# Nanobody mutations against a killer toxin-like crystallin domain protein

The target was a Streptomyces killer toxin-like beta/gamma crystallin domain-containing protein from an unclassified Amycolatopsis.

Target sequence (possibly a single domain): MSIVIPVGVAEATDIVPCAGRDDFLNITVHPINDSSYEQCFANAGVHSVYNKWGNGGAMWLDKFWTGNNRVQWYGDGRWQPENPVDKWVLFSFPGHPGGVRIEQIRIL

Starting nanobody, numbered sequentially: QVQLVESGGGLVQPGGSLRLSCAASGSIASMDLLGWYRQAPGEQRESVASMKSSGKGFYADSVKGRFTISRDNAKNTVALQMNSLKPEDTAVYYCHAVDVPYDGGEQYWGQGTQVTVSS

The predicted pose of the binder on its target:
Amino acid sequence: MSIVIPVGVAEATDIVPCAGRDDFLNITVHPINDSSYEQCFANAGVHSVYNKWGNGGAMWLDKFWTGNNRVQWYGDGRWQPENPVDKWVLFSFPGHPGGVRIEQIRIL
Amino acid sequence: QVQLVESGGGLVQPGGSLRLSCAASGSIASMDLLGWYRQAPGEQRESVASMKSSGKGFYADSVKGRFTISRDNAKNTVALQMNSLKPEDTAVYYCHAVDVPYDGGEQYWGQGTQVTVSS
Repeated sequence: MSIVIPVGVAEATDIVPCAGRDDFLNITVHPINDSSYEQCFANAGVHSVYNKWGNGGAMWLDKFWTGNNRVQWYGDGRWQPENPVDKWVLFSFPGHPGGVRIEQIRIL
Repeated sequence: QVQLVESGGGLVQPGGSLRLSCAASGSIASMDLLGWYRQAPGEQRESVASMKSSGKGFYADSVKGRFTISRDNAKNTVALQMNSLKPEDTAVYYCHAVDVPYDGGEQYWGQGTQVTVSS
């Protein structure tokens, strides 16, 4: 079954409490016209990024801390960056004050 | 707005030590992250060490236990102490700073300083 559900196409929802953990992937996101909040992830795989109060709707990524993880995000029709963001990095989006679109985030 | 200038690179024998310093033209006390990256010829730039505003440091597995990141807010400097150097540490080392306010973010890079560990 893992062959049928490879990391790049499978949704593995492993949202965990951030709890001050520096080793977790910590993304700061917001729905349109709403406040930003954090979501944390601990395990390898592809994770959906969705509004915690509802189904669907565009989400915007403000920044993320990779922790002990190598990371890519899916938005605007592609996985990016091509070379995954290294562990222990705070990644930001200069020139994008409202953040960038995000649908999924991947821990490699 | 913030300029970063590295210094302290050079040629060193395996097992030796170097201390890199990065001078900033503006305050580093408010930066969300300070860090050091390196790039060897033909390789992609990789994160080496980083420090959150709390002062807590984080390190790539390849340098953990050998390298130490530190800062001096009064002098607006961030440093990388590199001990037990190996030929694999040969690279251009870059100072990096991230400032991510509510309305956007800025990243700042130095121009780099060469570290060569001769085998």

All structures and outcomes below are computed predictions, not laboratory measurements.

Step 1. Q107N, in the binder's CDR3, was predicted to be advantageous over the starting design. Glutamine had hydrogen-bonded to target S92; asparagine kept that bond and also packed against target P94. The shorter amide probably fitted more closely against this stretch of the target, and the variant became the running best.

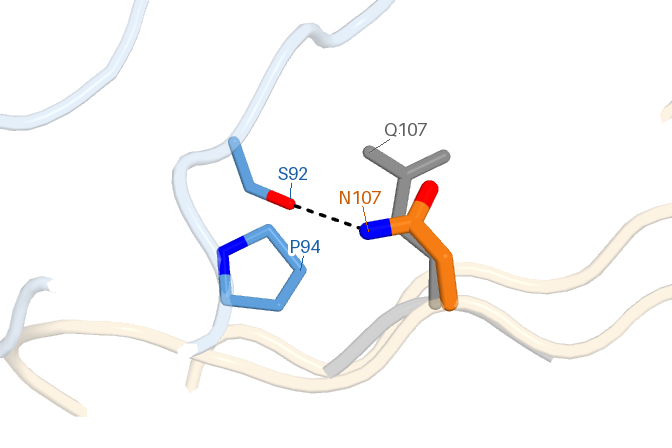
Q107N beside target S92 and P94, with the old side chain gray, the new one orange and target residues blue. Dashes in these pictures mark polar contacts in a single prediction; the discussion ignores those that don't recur across predictions.

Step 2. N107K was predicted to be severely damaging. Where asparagine had engaged target S92 and P94, lysine left the binder without a reliable pose. A long, charged side chain may be a poor substitute for a compact amide here, and N107 was retained.

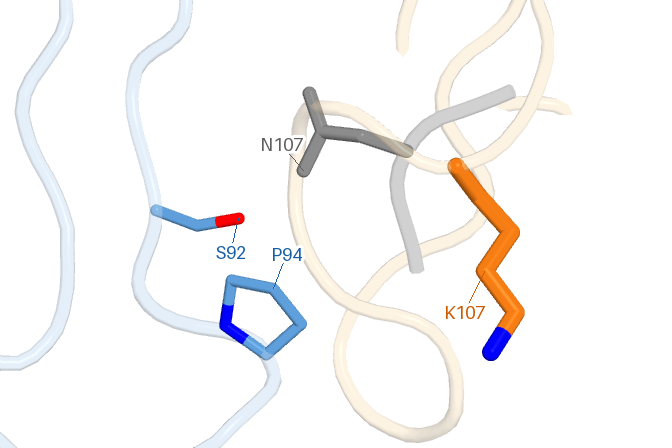
N107K with target S92 and P94.

Step 3. S53K in CDR2 and D103P in CDR3 were together predicted to be strongly advantageous. Binder position 53 made no consistent target contact before or after. D103 had packed against target P97 but lay near the like-charged target D62, whereas proline packed against target D62 and G98. Relief of charge repulsion is a plausible explanation, although neither mutation was tested alone. Both entered the running best.

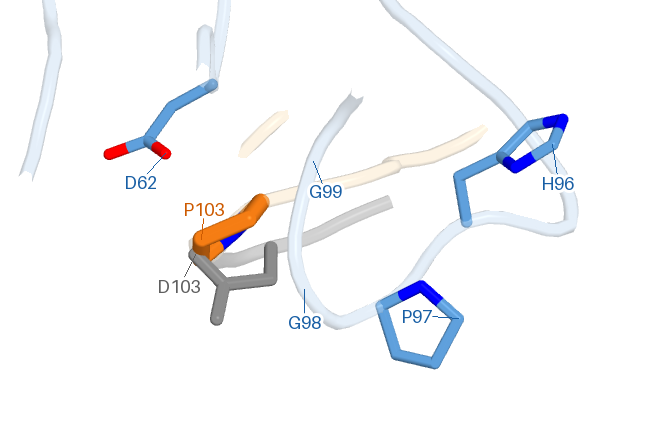
D103P with target D62, P97 and G98.

Step 4. The pairing of K56S in CDR2 with N107R was predicted to be highly damaging and was discarded. K56 had formed a salt bridge with target D22, and N107 had contacted target S92 and P94; the variant had no dependable pose. Serine cannot form that bridge, and arginine resembles the lysine of step 2, so either mutation could have been responsible.

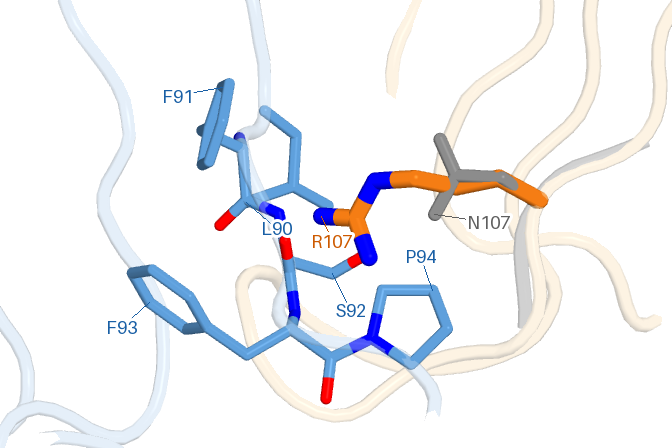
N107R, overlaid on the earlier design's pose, near target S92, F93 and P94.

Step 5. For K56F, the prediction was again severely damaging. The salt bridge to target D22 disappeared, phenylalanine found no lasting contact, and the binder adopted a different pose. The charge pair probably helped to position CDR2, so K56 stayed.

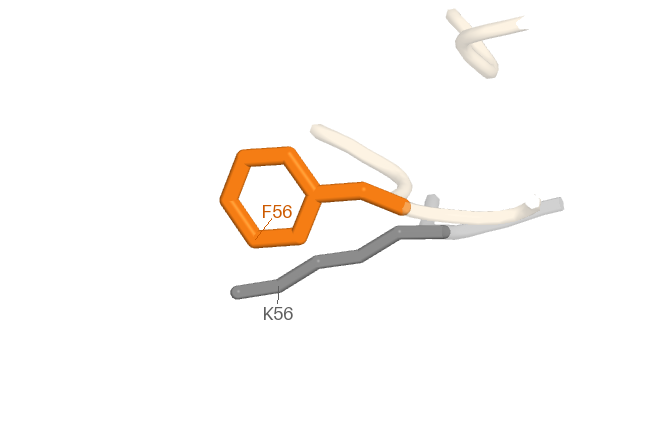
K56F, with the old binder overlaid on the new pose and no target residue near enough to draw.

Step 6. P103K was predicted to be tolerated, leaving the running best unchanged. Proline had contacted target D62 and G98; lysine packed against target H30, D62 and P97, while binder V100 gained contact with target L90. That such different residues performed alike suggests that avoiding a negative charge near D62 mattered more than the proline ring.

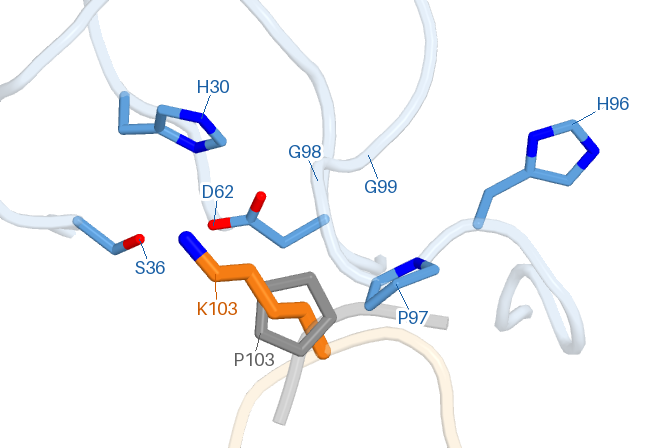
P103K with target H30, D62 and P97.

Step 7. F58L, in CDR2, was predicted to be very damaging and was not adopted. The phenylalanine had packed against target D22, W65 and W88, and with leucine the complex could not be modelled confidently. Although hydrophobic, leucine lacks the broad, flat ring that probably suited these tryptophans.

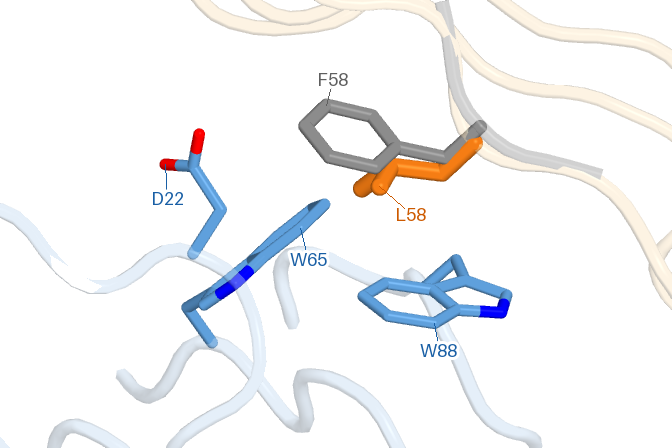
F58L, overlaid on the earlier design's pose, with target D22, W65 and W88.

Step 8. Combining L33V in CDR1 with S50D in CDR2 was predicted to be severely damaging. L33 had rested against target W65 and L90, and S50 had hydrogen-bonded to the backbone of target W88; afterwards no reliable pose emerged. Valine may have fallen short of the hydrophobic patch, or aspartate may have buried a charge, but the effects could not be separated. Both were dropped.

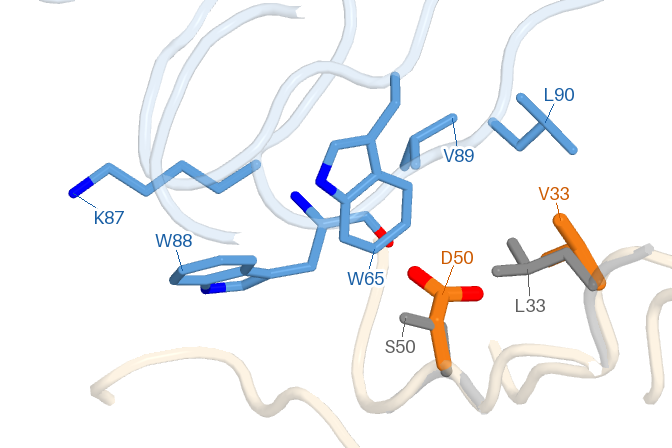
L33V and S50D, overlaid on the earlier design's pose, with target W65, W88 and L90.

Step 9. F58Q was predicted to be highly damaging. As with leucine, a complex in which the ring had met target D22, W65 and W88 gave way to an uncertain pose. Neither an aliphatic nor a polar replacement sufficed, which supported a role for aromatic packing, and F58 was kept.

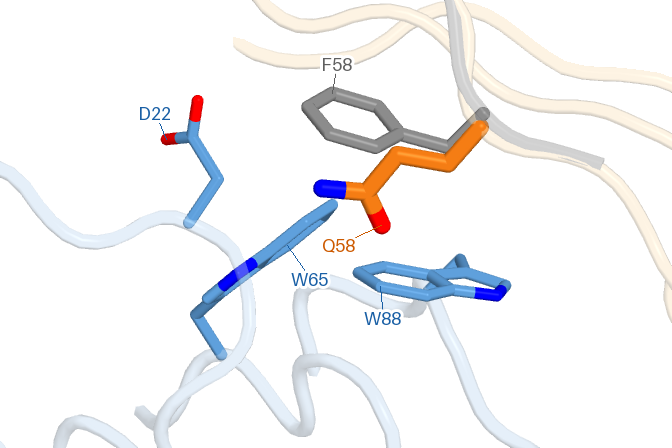
F58Q, overlaid on the earlier design's pose, with target D22, W65 and W88.

Step 10. In CDR3, G104N was predicted to be strongly damaging and was set aside. Glycine had formed a main-chain hydrogen bond with the backbone of target F93, whereas asparagine only grazed target P97. Binder S47, V98 and P103 also lost packing against target D86, L90 and D62, respectively. Adding a side chain may have reshaped the loop and disturbed the wider interface.

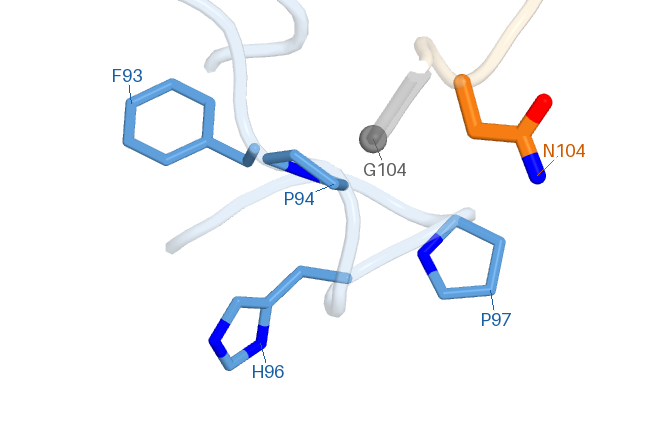
G104N with target F93 and P97.

Step 11. The neighboring mutation G105V was likewise predicted to be very damaging. Glycine had only brushed target P94, yet the valine variant lacked a credible pose. So slight a contact does not explain the loss; a branched residue may have prevented the loop from bending as before. G105 remained.

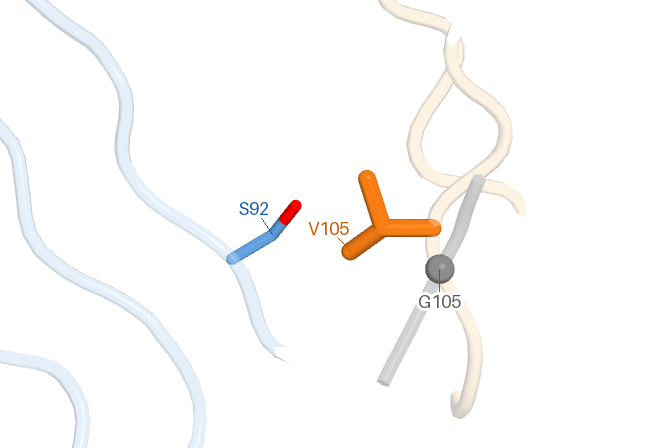
G105V near target S92.

Step 12. V100L, also in CDR3, was predicted to be advantageous and joined the running best. Valine had packed against target K63 and S92, while leucine made only light contact with target K63, L90 and S92. Binder P103 shifted from target D62 and G98 to P97, and binder G104 lost its backbone bond to target F93. These contacts do not readily account for the gain.

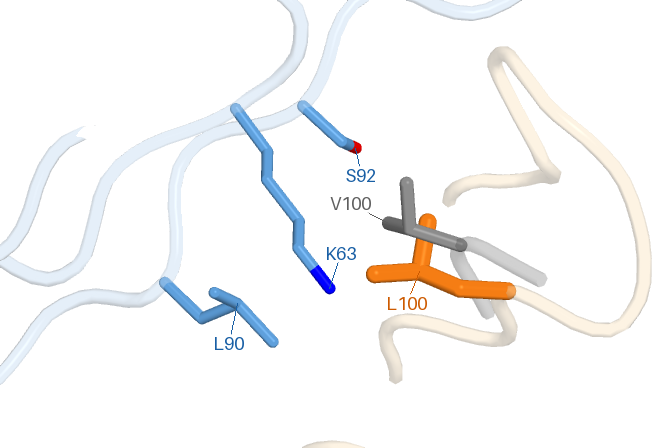
V100L with target K63, L90 and S92.

Step 13. Against the new running best, G104F was predicted to be severely damaging. Glycine had lain lightly along target S92, F93, P94, H96 and P97, whereas phenylalanine packed against P97 alone. Binder L100 gained packing with target L90, but binder N107 lost it with target P94. A side chain here again appeared to unsettle CDR3, and the mutation was rejected.

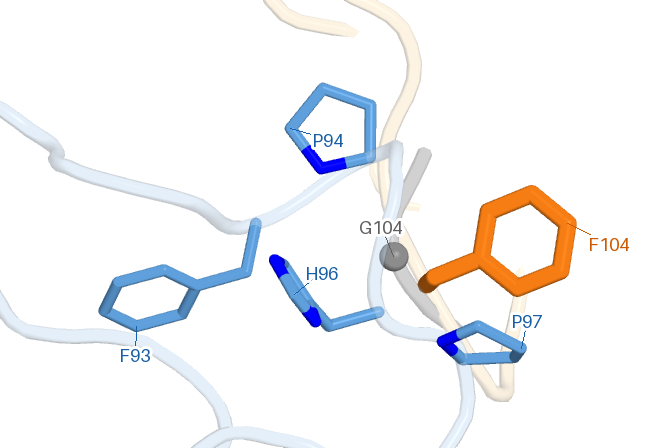
G104F with target F93, P94, H96 and P97.

Step 14. G104W was predicted to be damaging, though less severely. In place of glycine's light contacts, the tryptophan residue hydrogen-bonded through its backbone to target S92 and the F93 main chain, and packed against target P94, H96 and P97. Binder L100 gained packing with target K63 and L90, while binder P103 lost it with target P97. The richer contacts may have only partly offset the loss of glycine's backbone freedom, and G104 was retained.

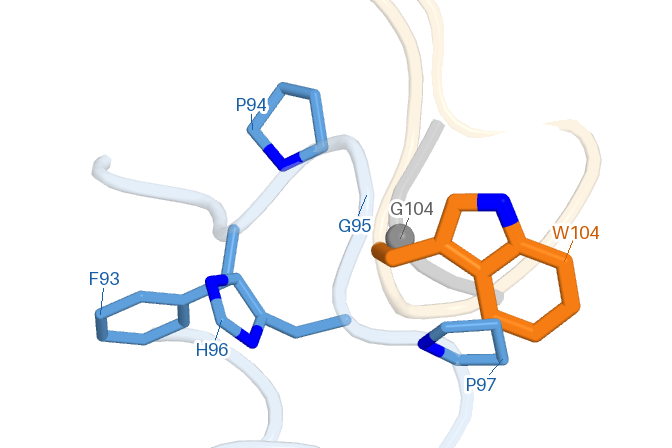
G104W with target F93, P94, H96 and P97.

Step 15. K56R was predicted to be tolerated. Arginine preserved the salt bridge with target D22 and added packing against it. Together with step 5, this suggested that positive charge was the important feature. With no clear gain, the running best kept lysine.

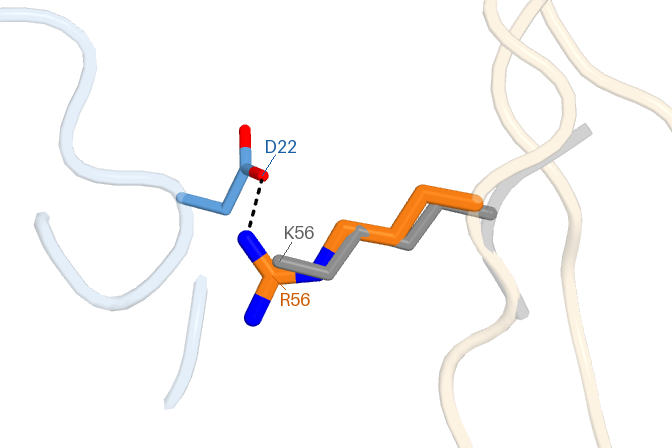
K56R with target D22.

Step 16. Y59F in CDR2, together with L100S, was predicted to be highly damaging, and neither was carried forward. Binder position 59 kept its backbone hydrogen bond to target W88. Serine exchanged leucine's light contacts with target K63, L90 and S92 for a backbone bond to K63, and binder S47 lost packing against target D86. Reduced hydrophobic bulk at position 100 is a possible cause, but the tyrosine hydroxyl was removed at the same time.

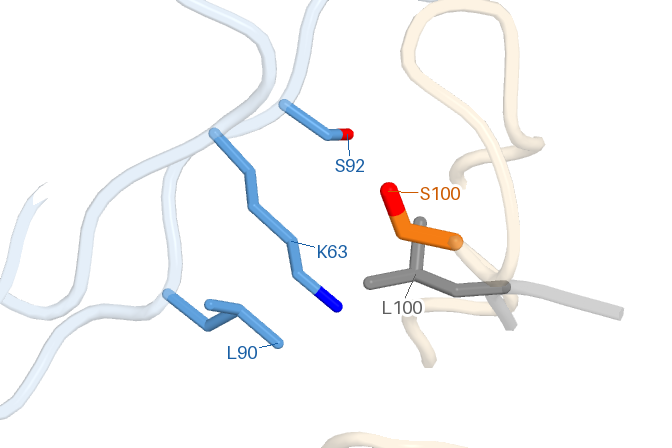
L100S with target K63, L90 and S92.

Step 17. V98S, in CDR3, was predicted to be severely damaging and was discarded. Valine had packed against target L90, and the serine variant yielded no trustworthy pose. A small polar side chain was probably unable to cover this hydrophobic residue.

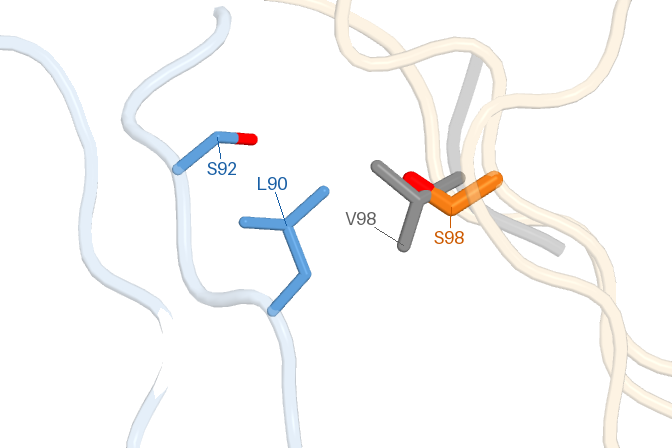
V98S with target L90 and S92.

The best design overall was that of step 12, carrying S53K, V100L, D103P and Q107N. Together these mutations were predicted to be strongly advantageous over the start, and the interface was modelled with confidence.

Final nanobody: QVQLVESGGGLVQPGGSLRLSCAASGSIASMDLLGWYRQAPGEQRESVASMKKSGKGFYADSVKGRFTISRDNAKNTVALQMNSLKPEDTAVYYCHAVDLPYPGGENYWGQGTQVTVSS

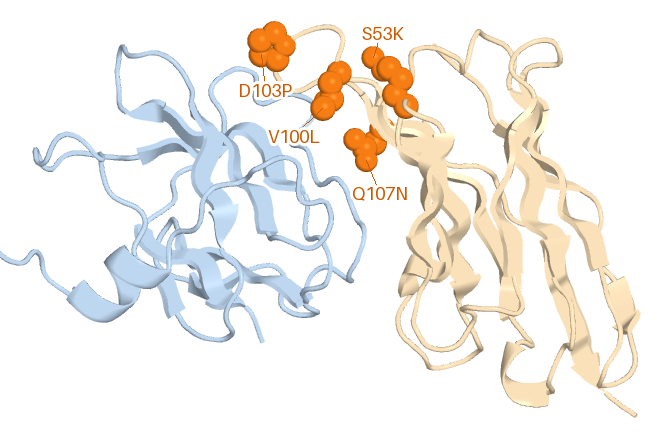
The final complex, with the target pale blue, the binder pale orange and side chains that differ from the start as orange spheres.

Overall, the predictions favored hydrophobic cover for target W65, W88 and L90, supplied by the binder's aromatic F58 and aliphatic L33 and V98. They also favored a positive residue at binder position 56, either lysine or arginine, opposite target D22. In the final model, binder K52 formed a further salt bridge to D22 and binder D61 paired with target K87. Binder S47, S50 and Y59 made backbone-mediated hydrogen bonds with target D86 and W88. None of these last five binder positions was tested alone.

In CDR3, the predictions favored a short amide at 107 against target S92 and P94, leucine at 100, proline or lysine at 103, and glycines at 104 and 105. They argued against losing the ring at 58 or the charge at 56, placing serine at 98 or lysine at 107, and replacing either glycine, even when new contacts resulted. Less directly, they also disfavored an acidic residue near target D62.